The target is the transcription termination/antitermination protein NusG.

Target sequence: MYKSYKKRWYVLQAFSGFEGRIAQSIREHVKLKKMEKLFGEVMVPSEEVIEIKAGQRKKSEYKFFPGYVLIQMIMNESSWHLVRSIPRVLGFIGGTPDRPLPITDQEVNTIINKLKQVGDKPRPKTLFEPGETVRVNDGPFSDFNGIVEEVDYEKNRLKVSVSIFGRSTPVELDFSQVKKN

Starting antibody Fv, numbered sequentially along each chain: VH: DVQLQESGPSLVKPSQTLSLTCSVTGDSITRGTWSWIRKFPGNRLEYMGYVLHLGSTGYNPSLKSRISITRDTSKNQYYLDLNSVTTEDTATYYCANIASEYWGQGTLVTVSA VL: DIVLTQSPATLSVTPGNSVSLSCRASQSVLDWLHWYQQKSHESPRLLIKFASESVSGIPSRFSGSGSGTDFTLSINSVETEDFGMYFCQQLYSGLITFGGGTKLEIK

Folding the sequences together gives this model.
Amino acid sequence: MYKSYKKRWYVLQAFSGFEGRIAQSIREHVKLKKMEKLFGEVMVPSEEVIEIKAGQRKKSEYKFFPGYVLIQMIMNESSWHLVRSIPRVLGFIGGTPDRPLPITDQEVNTIINKLKQVGDKPRPKTLFEPGETVRVNDGPFSDFNGIVEEVDYEKNRLKVSVSIFGRSTPVELDFSQVKKN
Amino acid sequence: DVQLQESGPSLVKPSQTLSLTCSVTGDSITRGTWSWIRKFPGNRLEYMGYVLHLGSTGYNPSLKSRISITRDTSKNQYYLDLNSVTTEDTATYYCANIASEYWGQGTLVTVSA
Amino acid sequence: DIVLTQSPATLSVTPGNSVSLSCRASQSVLDWLHWYQQKSHESPRLLIKFASESVSGIPSRFSGSGSGTDFTLSINSVETEDFGMYFCQQLYSGLITFGGGTKLEIK
Repeated sequence: MYKSYKKRWYVLQAFSGFEGRIAQSIREHVKLKKMEKLFGEVMVPSEEVIEIKAGQRKKSEYKFFPGYVLIQMIMNESSWHLVRSIPRVLGFIGGTPDRPLPITDQEVNTIINKLKQVGDKPRPKTLFEPGETVRVNDGPFSDFNGIVEEVDYEKNRLKVSVSIFGRSTPVELDFSQVKKN
Repeated sequence: DVQLQESGPSLVKPSQTLSLTCSVTGDSITRGTWSWIRKFPGNRLEYMGYVLHLGSTGYNPSLKSRISITRDTSKNQYYLDLNSVTTEDTATYYCANIASEYWGQGTLVTVSA
Repeated sequence: DIVLTQSPATLSVTPGNSVSLSCRASQSVLDWLHWYQQKSHESPRLLIKFASESVSGIPSRFSGSGSGTDFTLSINSVETEDFGMYFCQQLYSGLITFGGGTKLEIK
């Protein structure tokens, strides 16, 4: 078994869809077994996105690495065994099953840089594209159809060309004011 | 949004291989874990197996010698092969992601002579 | 295998009343239990994840509780569209398994 005398980052393979629950289970088991000195952070790299379903904004999560959990730990037999005993953890990635290798500094920096590029603001998961036809369902242009010209995901706004009185009229709308045909 | 659609034969003869396809749209099958589940007459659900995002599989032990789950990432499809079927394999077959948030509409497969 | 036992097998209810459906596990599954609804000729629909977590698009009259071995799905003020089968599923350990189901029907 490879021994580590300081906390390093390791990658766990896990069931996709359970990454957050697995991370929570690890934290709880570390506390229960009183092994906090061997462990640091447990991370599921993700960003929040805003989905629009039935005209309502809902937050959800987009995971950068589905099926993976990152864990900071001092590697020894007891810490390794604790992690491997967590349900739906399939094992460590890298090295051999008995001698996992930590993430390199380059790999850690890549993950951190992706998280910085996302920022703190949730991004909409609603997939409006330029050229798409939408129907306006709120405001003075309700019940008119339009063609999406521009999408601003940071402000959750659309520039839509709406056909009114036989002319295309550009209108700025919120994502919640339209629905896909 | 993610959609799953089963396709394949509705009638299979005993001793043959049941082969089904699940077509996935709205996400890449390399990003998730994908499964096959069947519902017998009488409303009993059985988890058959899964394929992980890296391609390894896990199977229901009761099916282990007869089942194969594979995928084709270029077509965004995954497959069920169930060998040596009997009338006991008559069921509605579903594809679903492993968290079971998204289900296909199901396909009834009848095994009879 | 972890066995999930649902009770009752059939539950008759007048619309507007509230009901509780039981799922018991043969060993602890912590809170790794999902609830599904399946109406005739439809695919299962996820109602509650991880024993008590809400699912987007599911009416708030559906709620879940419990942990370990005893779990409950509650439907407050049953509507006519709620009749059908209800299944629990554990995802904690070993083979993923389902309960035998509870049929919710009009009284």

Nothing here was measured: all structures and effects on binding are model predictions.

## Variant 1: VH R31E, VL W32L

Under VH R31E and VL W32L, the predicted affinity moves sharply downward. In the starting design, VH Arg31 rests against target Tyr62, and VL Trp32 spans target Phe18, Arg21 and Arg88. The variant cannot be placed reliably, so its contacts are unknown. Losing a broad ring that suits both aromatic and arginine side chains is a plausible cause, but so is the charge reversal. The starting design remains the working design.

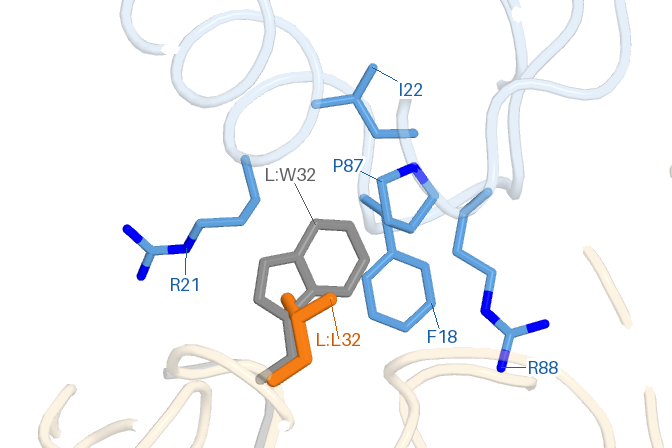
VL W32L laid onto the earlier pose near target Phe18, Arg21 and Arg88, with the old side chain gray, the new one orange and the target blue. Each close-up shows one of several predicted models, with close polar atoms joined by dashes; only those that persist from model to model count as bonds in the text.

## Variant 2: VL L91I, VL Y92Q

The binder with VL L91I and Y92Q should bind about as avidly as the working design. VL Ile91 keeps the leucine's contact with target Phe18 and its backbone hydrogen bond to target Arg88. VL Gln92 still meets target Pro87 but loses its own backbone bond to that arginine. The pose shifts, and new bonds from VH Gly32 and Thr33 to target Ser16 may compensate. Neither replacement is kept.

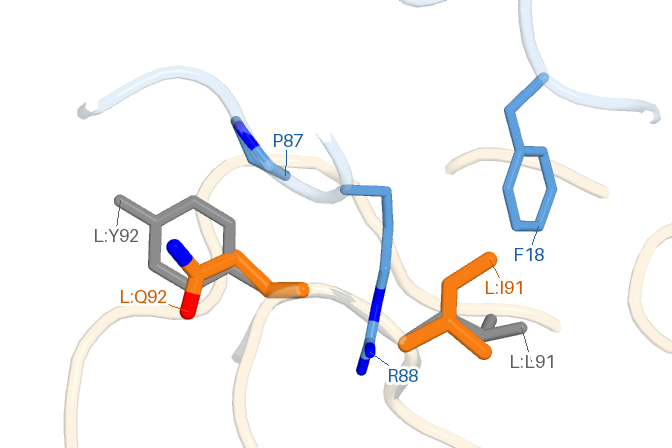
VL L91I and Y92Q with target Phe18, Pro87 and Arg88.

## Variant 3: VH T33N, VL G94L

Together, VH T33N and VL G94L are predicted to strongly disfavor binding. VH Asn33 hydrogen-bonds to the backbone of target Ser16, which the threonine only grazed. However, the binder moves, and the backbone bonds from VL positions 92 and 94 to target Arg88 disappear. Leucine may be too bulky for the glycine's place in CDR-L3, though the asparagine could share the blame. Both are dropped.

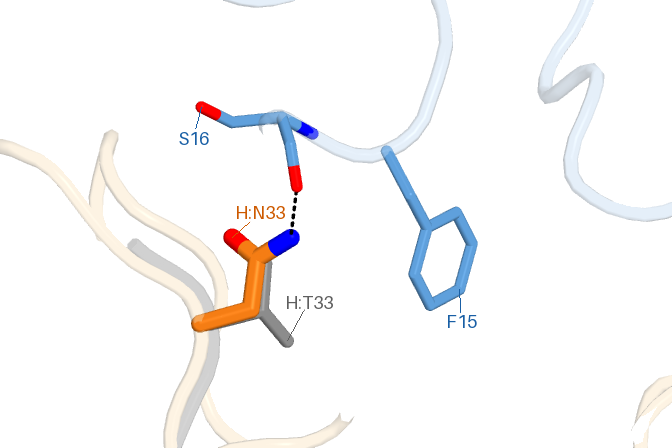
VH T33N beside target Phe15 and Ser16.

## Variant 4: VH Y50S, VH L54Y

The expected effect of VH Y50S and L54Y on affinity is detrimental. VH Tyr50 lies against target Phe15, whereas the short serine makes no lasting contact. VH Tyr54 engages target Gln13 and Tyr68 more than the leucine did, but this apparently cannot make up for the lost aromatic pairing. The working design stands.

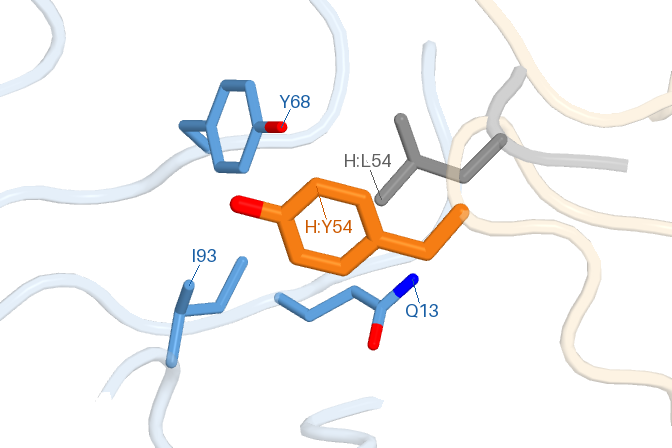
VH L54Y with target Gln13, Tyr68 and Ile93.

## Variant 5: VL F50Y, VL L91D

According to the model, VL F50Y with L91D greatly decreases binding. In a shifted pose, VL Tyr50 retains target Arg21 but loses the phenylalanine's contact with target Phe18. VL Asp91 preserves the leucine's contacts, yet sets a charge against that same nonpolar ring, where shedding water is probably costly. The pair is discarded.

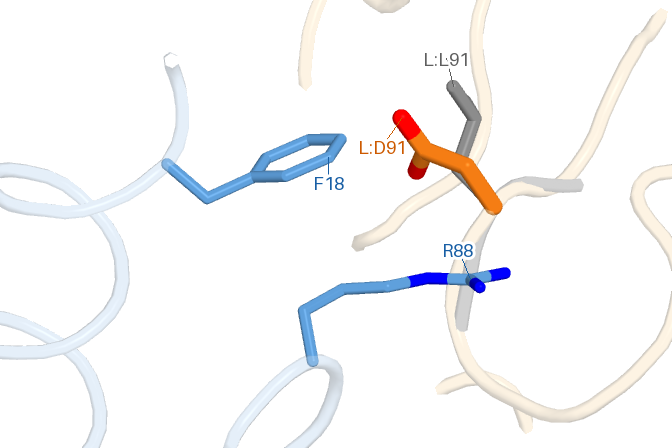
VL L91D between target Phe18 and Arg88.

## Variant 6: VH H53Q, VL E53Y

Under VH H53Q and VL E53Y, the computed affinity hardly moves. VH His53 sits against target Gly67; after a shift in pose, the glutamine meets target Ser16 and hydrogen-bonds to the backbone of target Pro66. VL Tyr53 gives up the glutamate's salt bridge with target Arg21. A gain and a loss may be cancelling. Neither is carried forward.

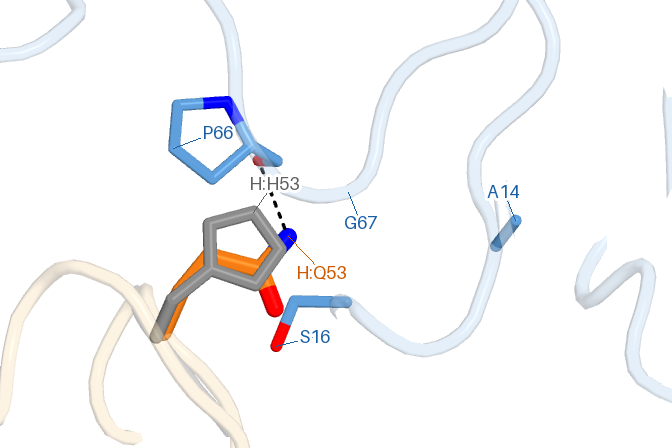
VH H53Q among target Ala14, Ser16, Pro66 and Gly67.

## Variant 7: VH L54M, VH A99W

With VH L54M and A99W, the binder should hold the target about as avidly as before. VH Met54 exchanges a faint contact with target Tyr68 for one with target Gln13. VH Trp99 hydrogen-bonds to the backbone of target Gly17, where the alanine only brushed target Phe18. The pose adjusts, separating VH Ile98 from target Phe15 and VL Phe50 from target Phe18, which may offset the gains. The working design is unchanged.

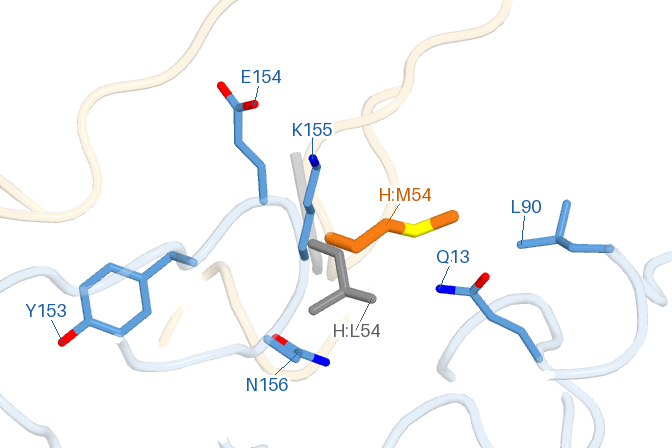
VH L54M near target Gln13, Leu90 and the Tyr153–Asn156 stretch.

## Variant 8: VH H53Q, VH S56N

In CDR-H2, VH H53Q with S56N favors binding in the prediction. VH Gln53 keeps the histidine's contact with target Gly67, adds a hydrogen bond to its backbone and reaches target Tyr68. VH Asn56 bonds to target Gln13, where the serine had no steady partner, and VH Thr33 gains a bond to the target Ser16 backbone. Amides, which both donate and accept hydrogen bonds, seem suited to this polar patch, although their separate shares are unknown. This becomes the working design.

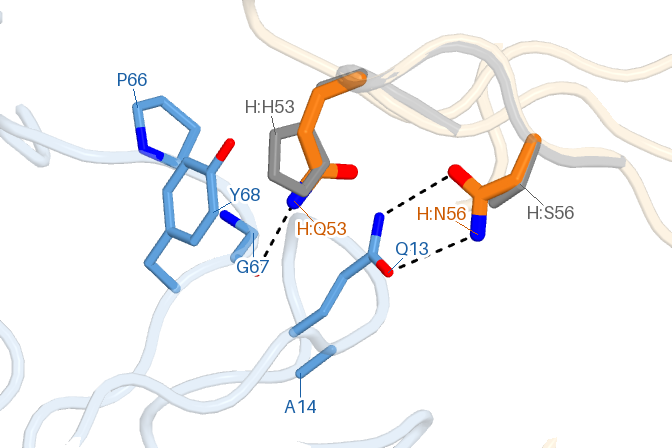
VH H53Q and S56N with target Gln13, Pro66, Gly67 and Tyr68.

## Variant 9: VH L52I, VH Q53W

The modelled effect of VH L52I and Q53W on affinity is strongly detrimental. VH Ile52 keeps target Leu90 but trades target Phe15 for Gln13. VH Trp53 lies against target Tyr68 and Pro170 without the glutamine's hydrogen bond. VH Arg31 also loses target Tyr62 and Pro66, suggesting that the bulkier loop disturbs its neighbor. Both are set aside.

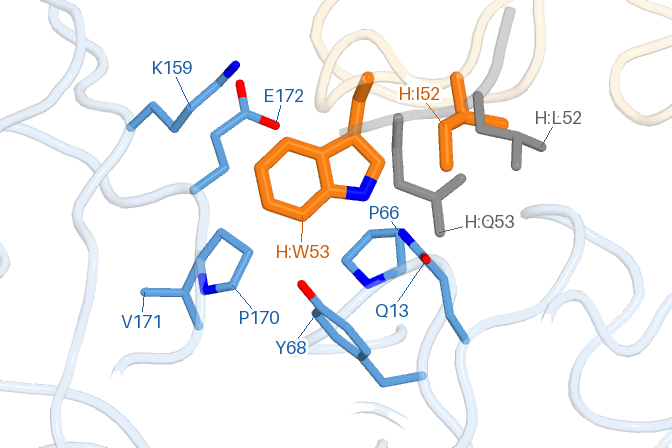
VH Q53W and L52I near target Gln13, Pro66, Tyr68 and Pro170.

## Variant 10: VH Q53Y, VL Y92A

According to the model, VH Q53Y with VL Y92A leaves binding essentially unaffected. VH Tyr53 swaps the glutamine's hydrogen bond for contact along target Ser16, Pro66 and Gly67, so an aromatic ring can fit here. VL Ala92 loses the backbone bond to target Arg88 but still meets target Pro87, joined by VL Leu30 as the pose shifts. The tyrosine ring at VL 92 appears dispensable. Neither replacement is adopted.

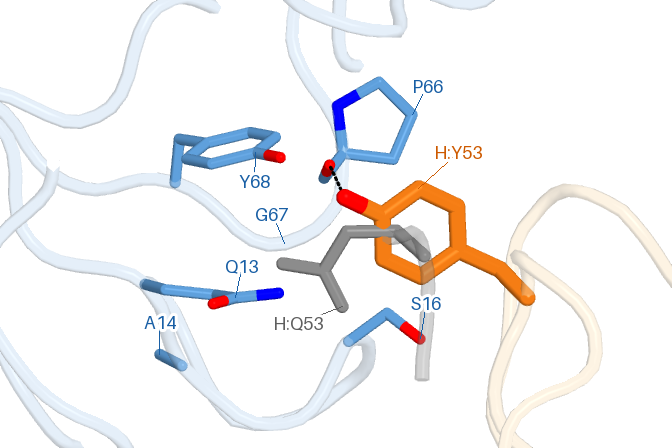
VH Q53Y beside target Ser16, Pro66, Gly67 and Tyr68.

## Variant 11: VL L30E, VL Y92F

Under VL L30E and Y92F, the predicted affinity moves upward. VL Glu30 brushes target Pro87, whereas the leucine had no stable contact. VL Phe92 stays against that proline without the backbone bond to target Arg88, and VL Trp32 loses target Arg21. These contacts do not explain the gain. Both replacements enter the working design.

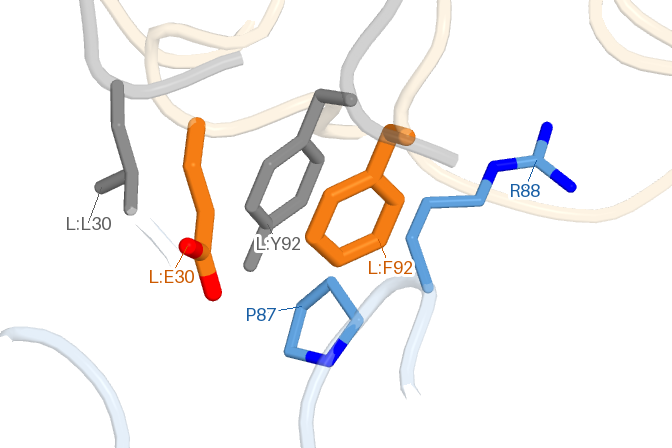
VL Y92F and L30E with target Pro87 and Arg88.

## Variant 12: VL H34F, VL S93Y

The binder with VL H34F and S93Y is expected to match the working design in affinity. VL Phe34 makes fuller contact with target Phe18 than the histidine did. VL Tyr93, however, lacks the serine's backbone bond to target Arg88, and VL Trp32 parts from target Pro87. The added nonpolar contact may just balance these losses. Neither is retained.

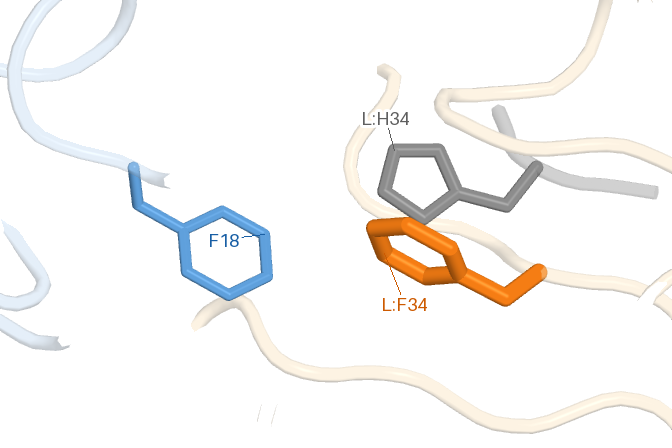
VL H34F next to target Phe18.

## Variant 13: VH A99P, VL L91E

The combination of VH A99P and VL L91E is computed to disfavor binding. VH Pro99 adds target Gly17 to the alanine's contact with target Phe18, while the pose shifts and VH Leu52 leaves target Leu90. VL Glu91 keeps the leucine's contacts but, like the earlier aspartate, puts a carboxylate against target Phe18. That recurrence suggests charge is unwelcome here, though neither acid is tested alone. The pair is dropped.

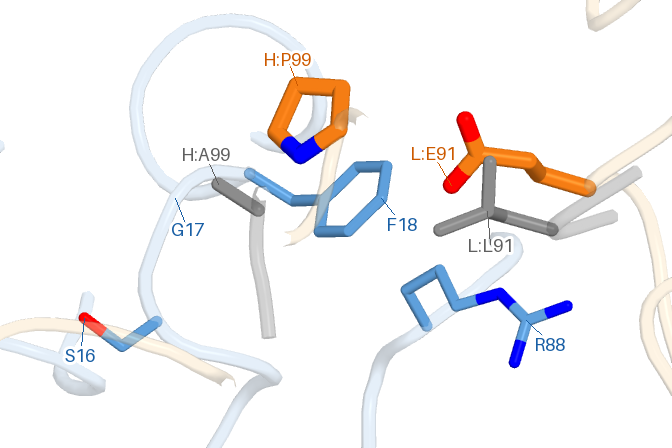
VL L91E and VH A99P with target Ser16, Gly17, Phe18 and Arg88.

## Variant 14: VH L54N, VL G94T

The predicted effect of VH L54N and VL G94T on affinity is beneficial. Both new side chains make only light contact: VH Asn54 gives up target Tyr68 and grazes target Gln13, and VL Thr94 loses the glycine's backbone bond to target Arg88. The binder resettles, with VH Gln53 bonding to the backbone of target Ala14 and Ser16, and VH Arg31 also bonding to the latter. This arrangement may account for the gain, despite other lost bonds such as VH Asn56 to target Gln13. The variant becomes the working design.

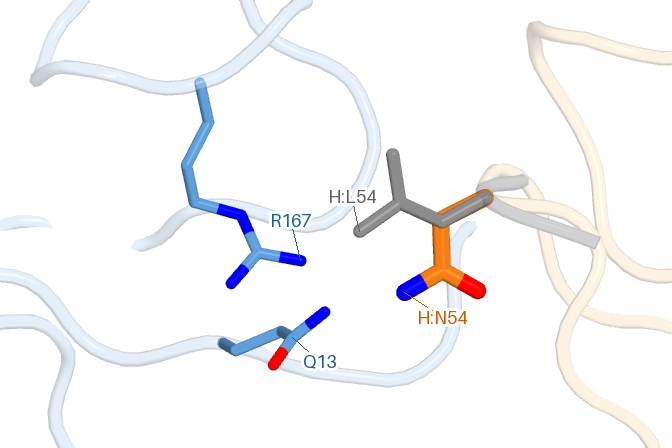
VH L54N with target Gln13 and Arg167.

## Variant 15: VH Q53S, VL F50E

According to the model, VH Q53S with VL F50E decreases binding. VH Ser53 seems too short to keep the glutamine's bonds to target Ala14 and Ser16. VL Glu50 forms a salt bridge with target Arg21 but abandons target Phe18, and VL Ile96 loses target Arg88. The new charge pair apparently does not repay these losses. Neither is kept.

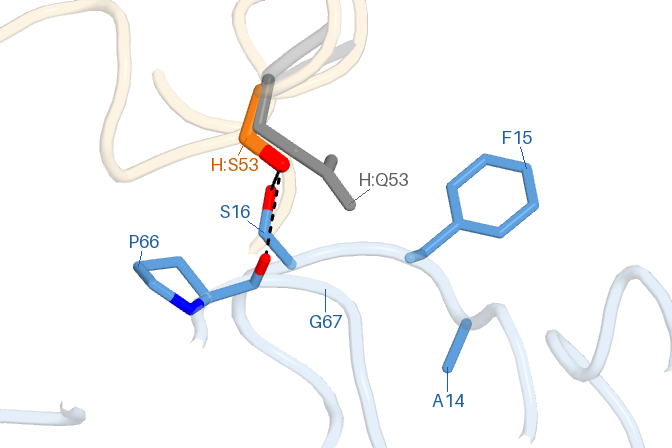
VH Q53S near target Ala14, Ser16, Pro66 and Gly67.

## Variant 16: VH S28A, VL L91F

Under VH S28A and VL L91F, the predicted affinity stays about level. VH position 28 has no steady target contact with either residue. VL Phe91 reproduces the leucine's contact with target Phe18 and its backbone bond to target Arg88, suggesting that this site accepts several nonpolar shapes. The working design stays as it is.

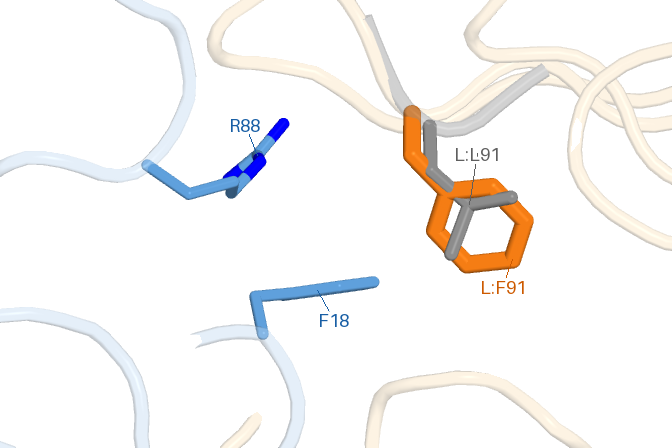
VL L91F with target Phe18 and Arg88.

## Variant 17: VH T33L, VL E30H

The binder with VH T33L and VL E30H should bind far less avidly than the working design. VH Leu33 reaches target Phe15 but has no hydroxyl to maintain the threonine's bond to the target Ser16 backbone. VL His30 loses the hydrogen bond that the glutamate now makes with target His29. Either loss could matter, and relieving the like-charge approach of VL Asp31 to target Glu28 does not rescue the variant. Both are discarded.

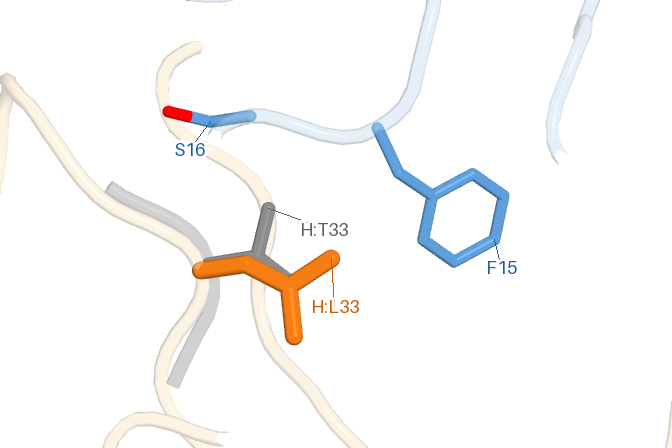
VH T33L beside target Phe15 and Ser16.

## Final design

Variant 14 is the best overall and is predicted to bind far better than the start, with a confidently modelled interface. It carries VH H53Q, L54N and S56N, and VL L30E, Y92F and G94T.

Final sequence: VH: DVQLQESGPSLVKPSQTLSLTCSVTGDSITRGTWSWIRKFPGNRLEYMGYVLQNGNTGYNPSLKSRISITRDTSKNQYYLDLNSVTTEDTATYYCANIASEYWGQGTLVTVSA VL: DIVLTQSPATLSVTPGNSVSLSCRASQSVEDWLHWYQQKSHESPRLLIKFASESVSGIPSRFSGSGSGTDFTLSINSVETEDFGMYFCQQLFSTLITFGGGTKLEIK

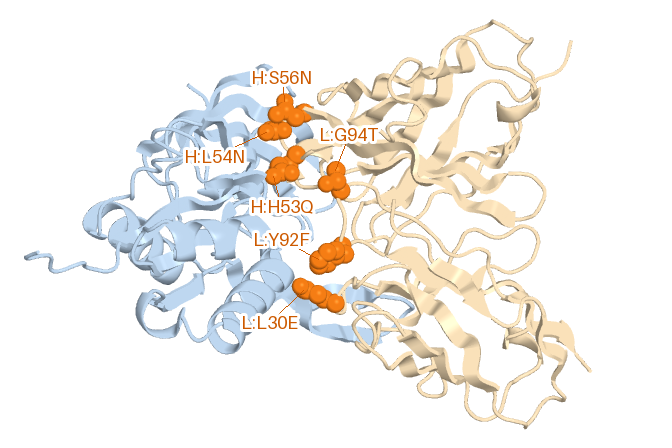
The final complex, with the target pale blue, the binder pale orange and the side chains that differ from the start as orange spheres.

## What the target wants

The predictions favor nonpolar cover for two target phenylalanines. Phe15 is met by VH Tyr50 and Leu52, and Phe18 by VH Ile98 and VL Trp32, Phe50 and Leu91, with isoleucine or phenylalanine also tolerated at VL 91. Target Arg21 pairs with VL Asp31, while target Arg88 takes backbone hydrogen bonds from VL 91 and 93. VL 92 meets target Pro87 with side chains of varied size.

Around these, the model favors hydrogen-bonding side chains: VH Thr33 and Gln53 for the backbone of the target's Ala14–Ser16 stretch, VH Arg31 for target Tyr62, and VL Glu30 for target His29.

The predictions argue against acids beside target Phe18, shrinking VH Tyr50 or VL Trp32, replacing VH Thr33 with asparagine or leucine, and placing tryptophan or serine at VH 53 or leucine at VL 94. Every replacement was made as part of a pair, so these position-by-position preferences remain inferences.